# Shaping a minibinder against lytic transglycosylase F

The target was membrane-bound lytic murein transglycosylase F from a bioreactor metagenome, possibly a single domain of it.

Target sequence: MQVLPSTAKKFDIVDLYDPEQNIKAGTLFIKRLTSLYNSHEIDSVNRVKFILAAYNAGEGRVEDIRRAADYKKINRFEWDSLKQVIPYMSIHGELPEELLRHGKFKGTETINFVDEILNRYENYKMLVKK

Starting binder sequence: MKLTKEEREYLDYLIKIIYEIPSEILSDPDFEEIGVIVTLYDSLKKGYKNKKDKNYKLKKSILKKLDEAR

Co-folded model of the target and the binder:
């Protein structure tokens, strides 16, 4: 602790931007998400979309979306269907508050993240596999 | 897509780090490829937002080329 408060903060900031630490954290998170969405009710295309959405927004947010879909009688196993529910999650009074266990959610960033990865998937694939 | 030698080398460095992670993740046939891609993209994007990163221009250039390659 002696050298540590400002130095630890500096090292923590460097560690957070360190490629190795960032990549290790992301890979472990992806492993968890892969197991979480391994269900016979979710096809492989939607499994990828759920994993991407949860990677960006957190698995709790994705589960809030799926609970909201149940309330709206929207298919909880299809990401494209779930996107219809997301606008209601930022509007007061549109959904019972108990469905939003992680608070109100503005899902624009998450939708864009999923779309950006999938729309450029083949280009990224060529960069990774030579 | 045309990467400079420096861009290719930096991308290869990040990919090498990804493949050094425990093999259970990379041996999952349903997610190996997308897991590598997502992790790589996130690493490039995070650095792109930090102009004090010594690799800022390199990451920005790679991301721009990925956007232009469609």
């Amino acid at each position: 602790m002696q050298v540590l408060p400002s130095t630890a903060k500096k090292f923590d900031i460097v560690d957070l931007y360190d490629p190795e630490q960032n990549i290790k954290a992301g890979t472990l998170f992806i492993k968890r998400l892969t197991s979480l969405y391994n269900s016979h009710e979710i096809d492989s295309v939607n499994r990828v979309k759920f994993i991407l959405a949860a990677y960006n927004a957190g698995e709790g947010r994705v589960e809030d979306i799926r609970r909201a879909a149940d309330y709206k009688k929207i298919n909880r196993f299809e990401w494209d269907s779930l996107k219809q529910v997301i606008p209601y999650m930022s509007i007061h009074g549109e959904l019972p508050e108990e469905l939003l266990r992680h608070g109100k959610f503005k899902g624009t960033e998450t939708i864009n993240f999923v779309d950006e990865i999938l729309n450029r998937y083949e280009n990224y694939k060529m960069l990774v596999k030579k | 897509m045309k990467l400079t030698k420096e861009e290719r080398e930096y991308l290869d460095y990040l990919i090498k780090i990804i493949y050094e992670i425990p093999s259970e993740i990379l041996s999952d046939p349903d997610f190996e490829e997308i897991g590598v891609i997502v992790t790589l993209y996130d690493s490039l994007k995070k650095g792109y937002k930090n102009k004090k990163d010594k690799n800022y221009k390199l990451k920005k250039s790679i991301l721009k080329k990925l956007d232009e390659a469609r």

Every structure here, and every gain, loss or lack of change in binding, was estimated by computation rather than measured.

## Along the binder's second helix

The first design made two swaps in the binder, Asp30Ile and Tyr41Arg. Asp30 had grazed the target's Arg47, while Tyr41 had packed against target residues Phe113, Ile117 and Tyr124 and hydrogen-bonded to Glu116. The pair was predicted to improve binding and was kept. Ile30 settled against the target's Thr34 and Ile51, whereas Arg41 only brushed the tyrosine's former partners. Replacing a charge with a hydrocarbon beside Ile51 may have helped, though neither swap was tested alone.

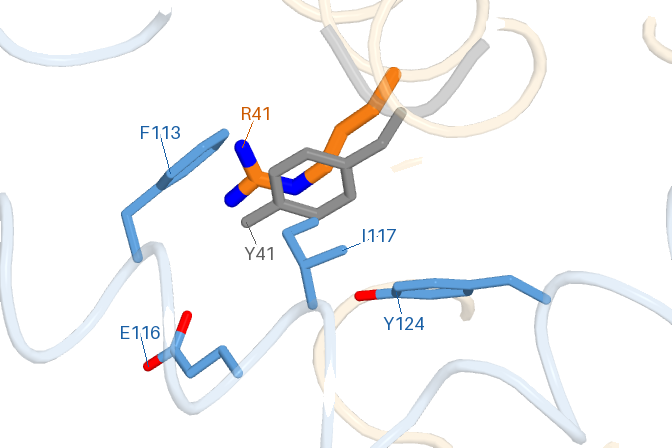
Tyr41Arg, with the old side chain in gray, the new one in orange and target residues Phe113, Glu116, Ile117 and Tyr124 in blue. Throughout, dashed lines are the polar contacts of just the one model drawn; some don't hold up in repeat predictions, and the text doesn't count them.

Next came Ile21Thr, Val38Leu and Ala69His. In the best design so far, these positions touched the target at Thr27, at Tyr55 and Ile117, and at Asn123, respectively. Predicted binding held steady, and the swaps were dropped. Thr21 stayed on Thr27, His69 hydrogen-bonded to the target's Glu116, and Leu38 reached its Ile30, Leu52, Tyr55 and Phe113. That hydrophobic patch apparently had room for leucine.

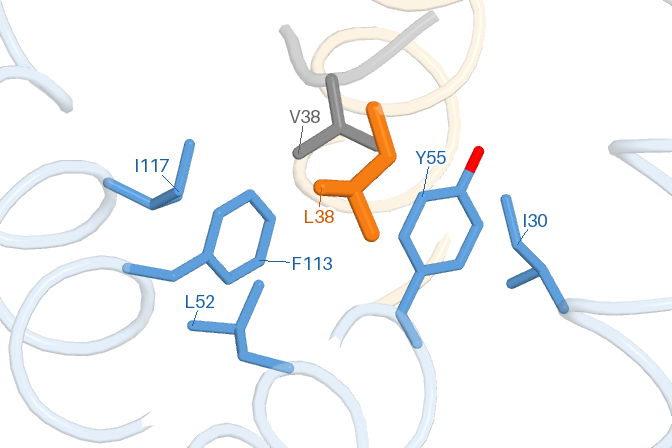
Val38Leu among target residues Ile30, Leu52, Tyr55, Phe113 and Ile117.

Ser43Ala and Lys46Gln altered binder residues that lay against the target's Ile23 and its Tyr17 and Asn22, respectively. This design was predicted to bind about as well and was set aside. Ala43 kept the Ile23 contact, and Gln46 added hydrogen bonds to the target's Asn22 and Leu16 backbone. Such bonds may only have repaid the cost of displacing water.

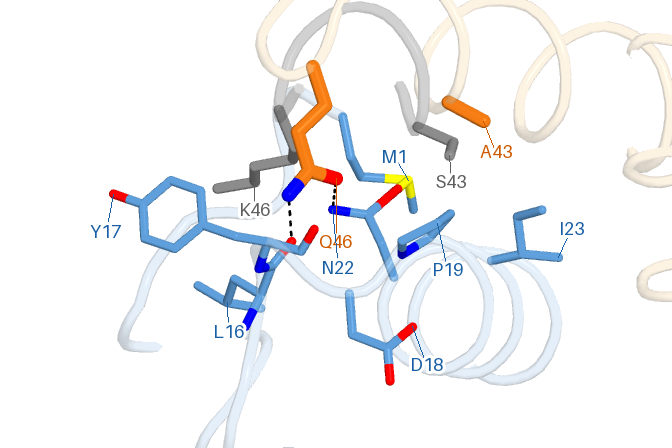
Ser43Ala and Lys46Gln near target residues Leu16, Tyr17, Asn22 and Ile23.

## The first helix and the binder's tail

Ile15Met changed a residue resting on the target's Val128, and Arg70Gln changed the binder's last residue, whose backbone hydrogen-bonded to the target's Asn123. No real change in binding was predicted, so neither stayed. Met15 covered the same valine, plausibly an even hydrophobic trade, while Gln70 had no lasting contact.

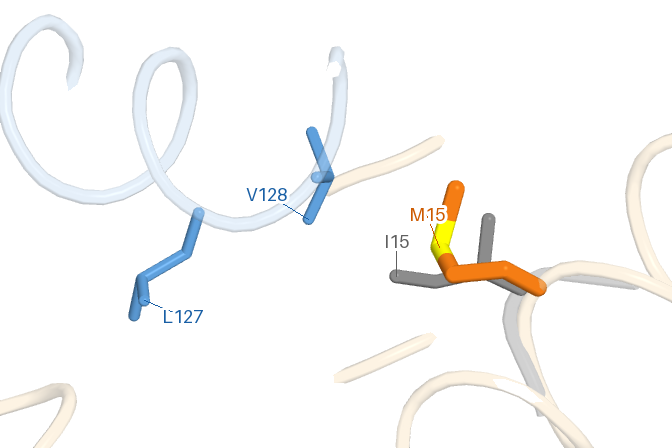
Ile15Met beside target residues Leu127 and Val128.

Another design combined Tyr10Glu, Ile30Val and Arg70Tyr. On the target, Tyr10 had skimmed Pro19, Ile30 had packed on Thr34 and Ile51, and Arg70 had bonded through its backbone to Asn123. The trio was predicted to impair binding and was discarded. Glu10 made no steady contact, Val30 kept the same partners with a smaller side chain, and Tyr70 hardly reached Asn123. The contacts singled out no cause.

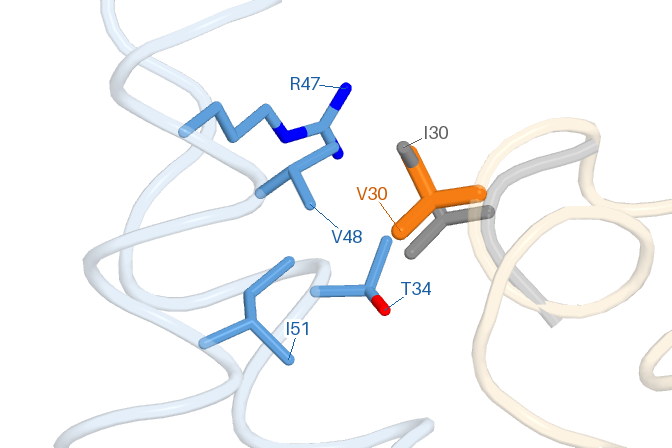
Ile30Val with target residues Thr34, Arg47, Val48 and Ile51.

Ile21Thr returned alongside Asp28Ile. The binder's Ile21 had leaned on the target's Thr27, and Asp28, in a loop, had lightly touched its Thr34. Weaker binding was predicted, and the best design so far stood. Thr21 packed on the target's Lys24 and Thr27, while Ile28 remained at the fringe. Since Thr21 had appeared in a neutral design, suspicion fell on Ile28, perhaps because aspartate suited the loop better.

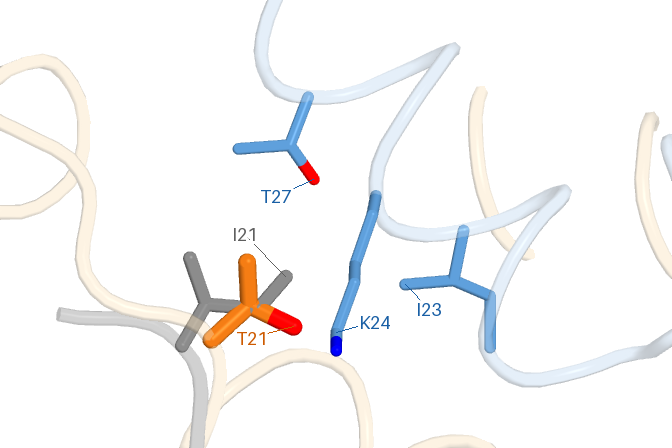
Ile21Thr facing target residues Ile23, Lys24 and Thr27.

## Around the target's Ile23 and Val128

Ile18Ala and Ser43Ala each trimmed a binder side chain that packed on the target's Ile23. Together they were predicted to improve binding, and both were carried forward. Ala18 only grazed the target's Ile23 and Thr27, while Ala43 packed on Asn22 and Ile23 and made a backbone hydrogen bond to Asn22. Elsewhere, the binder's Tyr19 gained a bond to the target's Val128 backbone. Small, helix-favoring alanines may have let the binder seat better, although their shares could not be separated.

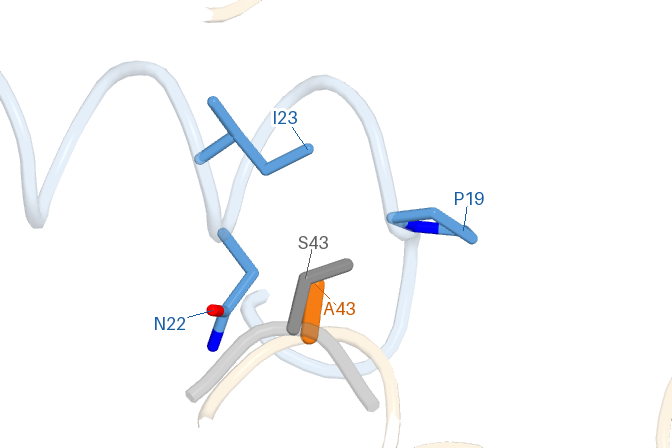
Ser43Ala next to target residues Pro19, Asn22 and Ile23.

Tyr19Ile was then tried alone, replacing the tyrosine that bonded to the target's Val128 backbone and lay against its Lys130. This swap was predicted to improve binding and joined the best design so far. Ile19 packed directly on Val128, and the pose shifted, bringing the binder's Tyr13 and Leu14 onto the target's Pro19 and the binder's Ile21 onto Ile23. A compact hydrophobic side chain seemingly offered more here than the tyrosine's hydrogen bond.

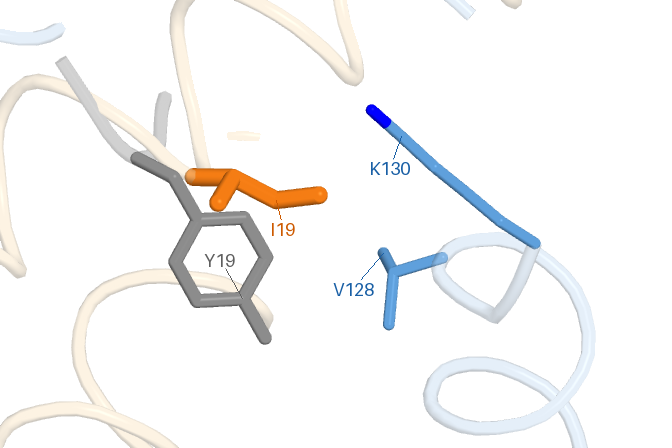
Tyr19Ile with target residues Val128 and Lys130.

## Facing the target's Tyr55 and Asn22

Asp42Gln was paired with Tyr48Gly. The binder's Asp42 had packed against and hydrogen-bonded to the target's Tyr55, while Tyr48 had no stable partner on the target. The prediction was essentially unchanged binding, and neither swap was retained. Gly48 also stayed clear. Gln42 preserved the Tyr55 bond and added bonds to the target's Asn22, suggesting that either polar side chain could serve.

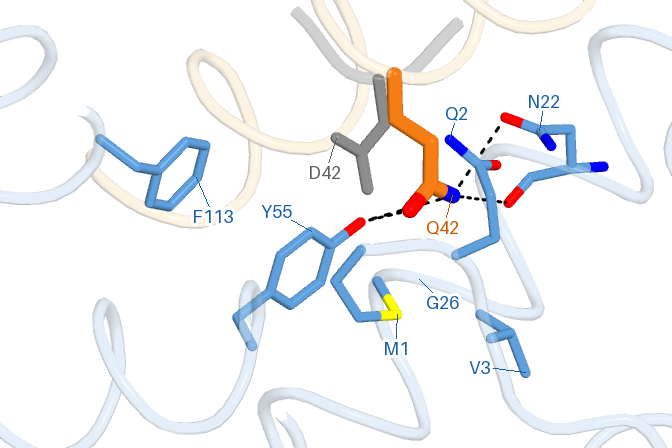
Asp42Gln near target residues Gln2, Asn22 and Tyr55.

Val38Trp and Thr39Val changed neighbors in the middle of the second helix. Val38 had nestled among the target's Ile30, Tyr55, Phe113 and Ile117, and Thr39 had sat on its Ile23 and Gly26. The design was predicted to impair binding severely and was rejected. It yielded no reliable pose from which to read contacts. Tryptophan probably overfilled a site that had accepted valine and leucine, though Val39 may have contributed.

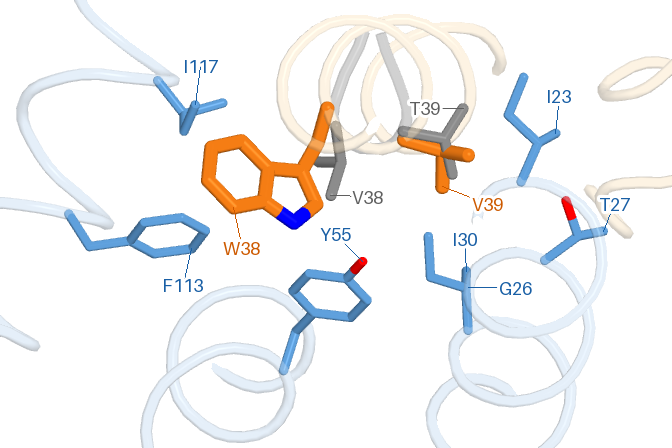
Val38Trp and Thr39Val with target residues Ile23, Gly26, Ile30, Tyr55, Phe113 and Ile117.

Asp42Gln reappeared with Lys46Gln, at binder positions that touched the target's Tyr55 and Tyr17, respectively. Predicted binding stayed about level, so the pair was left behind. Both glutamines hydrogen-bonded to the target's Asn22, Gln42 also held Tyr55, and Gln46 bonded to the Tyr17 backbone. Meanwhile the binder's Glu33 lost its salt bridge to the target's Lys125, which may have offset any benefit.

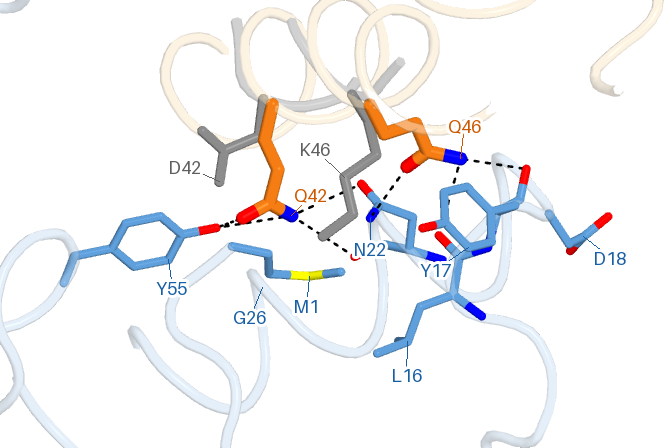
Asp42Gln and Lys46Gln around target residues Tyr17, Asn22 and Tyr55.

Lys46Gln was also tried with Pro22Val. The lysine had rested on the target's Tyr17, and the proline, in the first helix, on its Thr27. These swaps had no appreciable predicted effect and were not adopted. Val22 kept the Thr27 contact, and Gln46 packed on the target's Leu16 and Tyr17. Position 46 seemed indifferent to whether its long side chain carried a charge.

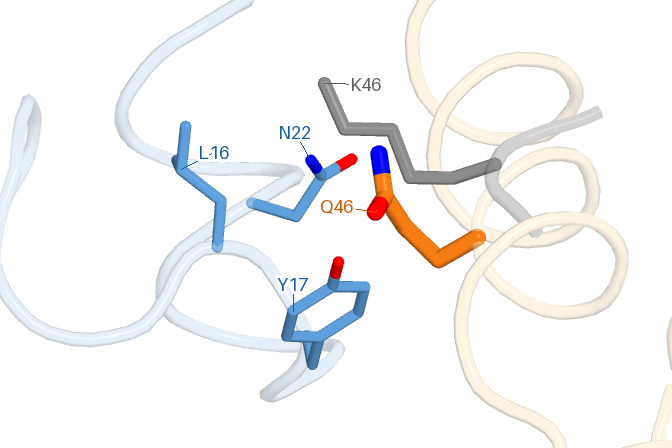
Lys46Gln beside target residues Leu16, Tyr17 and Asn22.

## The first helix and the outlying surface

Ile17Leu and Ile21Asn replaced binder residues a helical turn apart. Ile17 had packed on the target's Glu20 and Ile23, and Ile21 on its Ile23, Lys24 and Thr27. A steep drop in binding was predicted, and both were abandoned. Leu17 kept its partners, but Asn21 barely reached Thr27, and the binder's packing on the target's Pro19 and Val128 receded. Asparagine, polar and poor at supporting helices, was the likelier cause. The earlier threonine had at least shared isoleucine's branched shape.

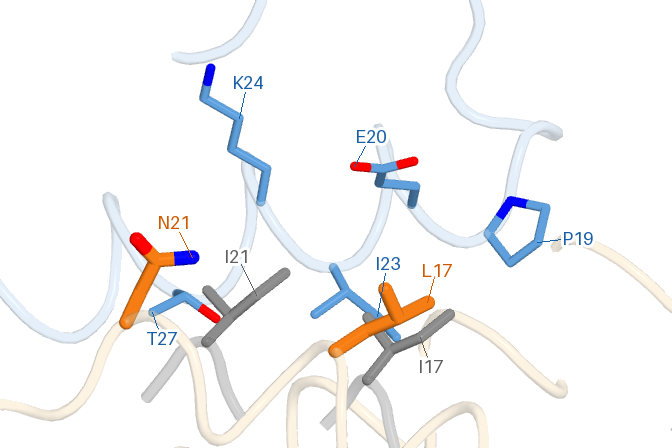
Ile17Leu and Ile21Asn opposite target residues Glu20, Ile23, Lys24 and Thr27.

Lys54Arg changed a binder loop residue with no steady hold on the target. It was predicted to be neutral and was not kept. Arg54 stayed out of contact too, as might be expected for a like-for-like exchange of charges. A new salt bridge between the binder's Asp12 and the target's Lys130 brought no evident gain.

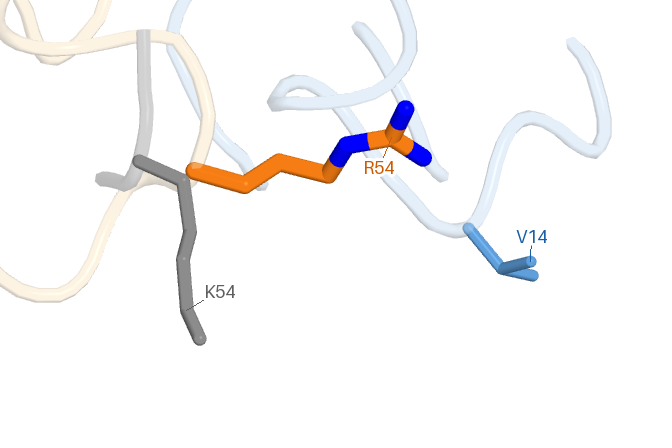
Lys54Arg with the target's Val14.

Tyr10Leu also stood alone, at a first-helix position that by then made no regular target contact. It was predicted to impair binding sharply and was discarded. Leu10 made no contact either, and the only loss was the binder's Arg70 packing on the target's Arg120, too little to explain the result. The design containing Glu10 had also fared worse, so the tyrosine may have supported the binder's own fold.

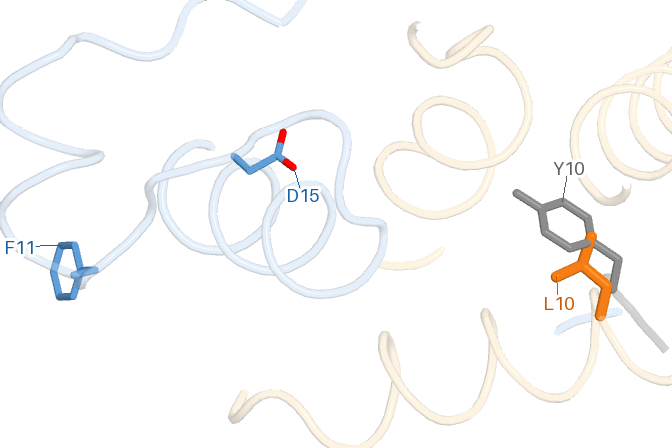
Tyr10Leu with target residues Phe11 and Asp15.

## Near the target's Ile51 and Arg120

Glu20Lys, Pro22Val and Phe31Ile arrived together. The binder's Glu20 had no steady partner, Pro22 touched the target's Thr27, and Phe31 packed on its Thr34, Arg47 and Ile51. The combination was predicted to improve binding, and all three were kept. Lys20 remained free, Val22 skimmed Thr27, and Ile31 lightly touched the target's Ile30, Thr34, Val48 and Ile51. Elsewhere, the binder's Ile34 gained the target's Leu52, and Arg8 bonded to the Leu127 backbone. Less bulk at position 31 may have eased the fit, but no swap could be credited individually.

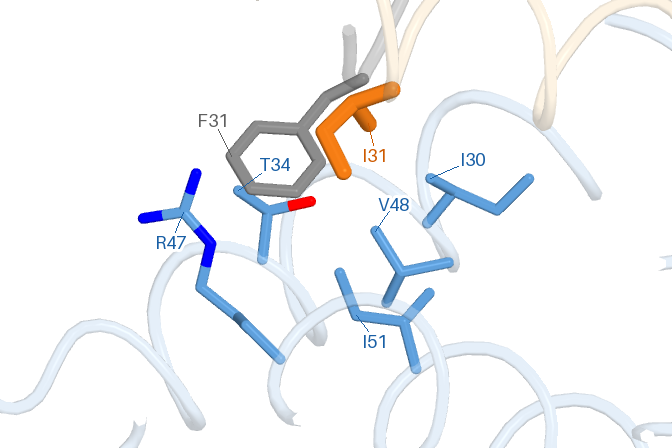
Phe31Ile among target residues Ile30, Thr34, Arg47, Val48 and Ile51.

Leu66Lys and Arg70Leu altered the binder's far end. Leu66 had brushed the target's Arg120 and Leu127, while Arg70 had sat near the like-charged Arg120 and bonded through its backbone to Asn123. Binding was predicted to remain much the same, and the swaps were dropped. Leu70 packed on Arg120, but Lys66 put a positive charge back beside it, possibly just relocating the repulsion.

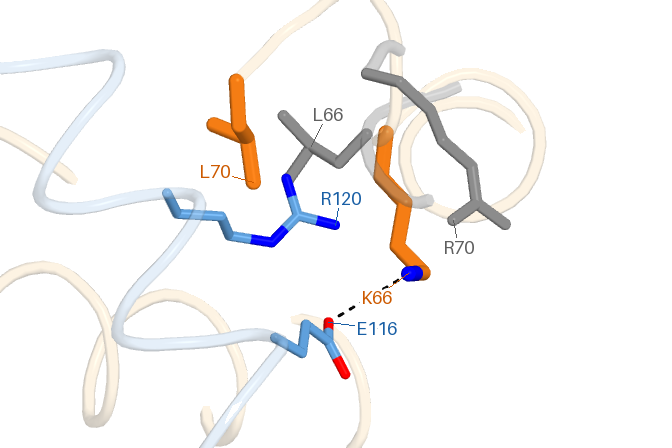
Leu66Lys and Arg70Leu near target residues Glu116 and Arg120, with the old binder laid onto the new pose.

## What this target wants

The best design overall carried Ile18Ala, Tyr19Ile, Glu20Lys, Pro22Val, Asp30Ile, Phe31Ile, Tyr41Arg and Ser43Ala. It was predicted to bind far better than the starting binder, with a confidently modelled interface.

Final binder sequence: MKLTKEEREYLDYLIKIAIKIVSEILSDPIIEEIGVIVTLRDALKKGYKNKKDKNYKLKKSILKKLDEAR

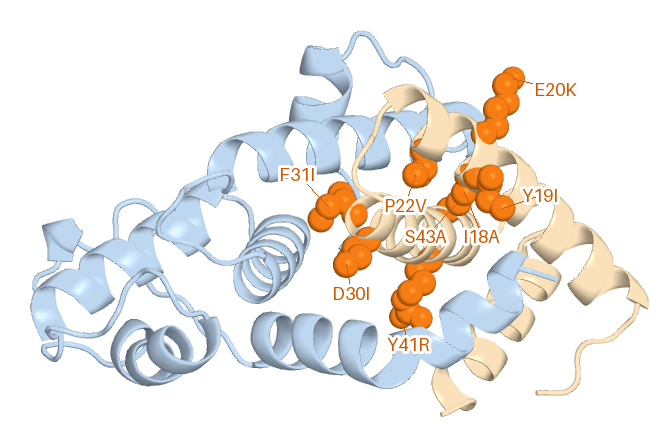
The final complex, with the target in pale blue, the binder in pale orange and side chains that differ from the start as orange spheres.

The predictions favored compact hydrophobic side chains across the interface. Binder positions 17 and 21 covered the target's Ile23 and its neighbors, 15, 19 and 36 covered Val128, and 34, 37 and 38 met the patch formed by Leu52, Tyr55, Phe113, Ile117 and Tyr121. Isoleucine at 19 was the only gain traced to a single swap. Alanines at 18 and 43 and isoleucines at 30 and 31 were favored in combination with other swaps.

Among polar contacts, the preferred model had hydrogen bonds from the binder's Glu33 to the target's Tyr121, from Arg41 to Tyr124 and from Asp42 to Tyr55, plus a salt bridge from Asp67 to Arg120. Extra hydrogen bonds around the target's Asn22 from glutamines at 42 and 46 earned no predicted gain.

The predictions argued against designs with tryptophan at 38, asparagine at 21 or isoleucine at 28, though each came with a second swap. They also favored keeping the binder's Tyr10, even without a steady contact to the target.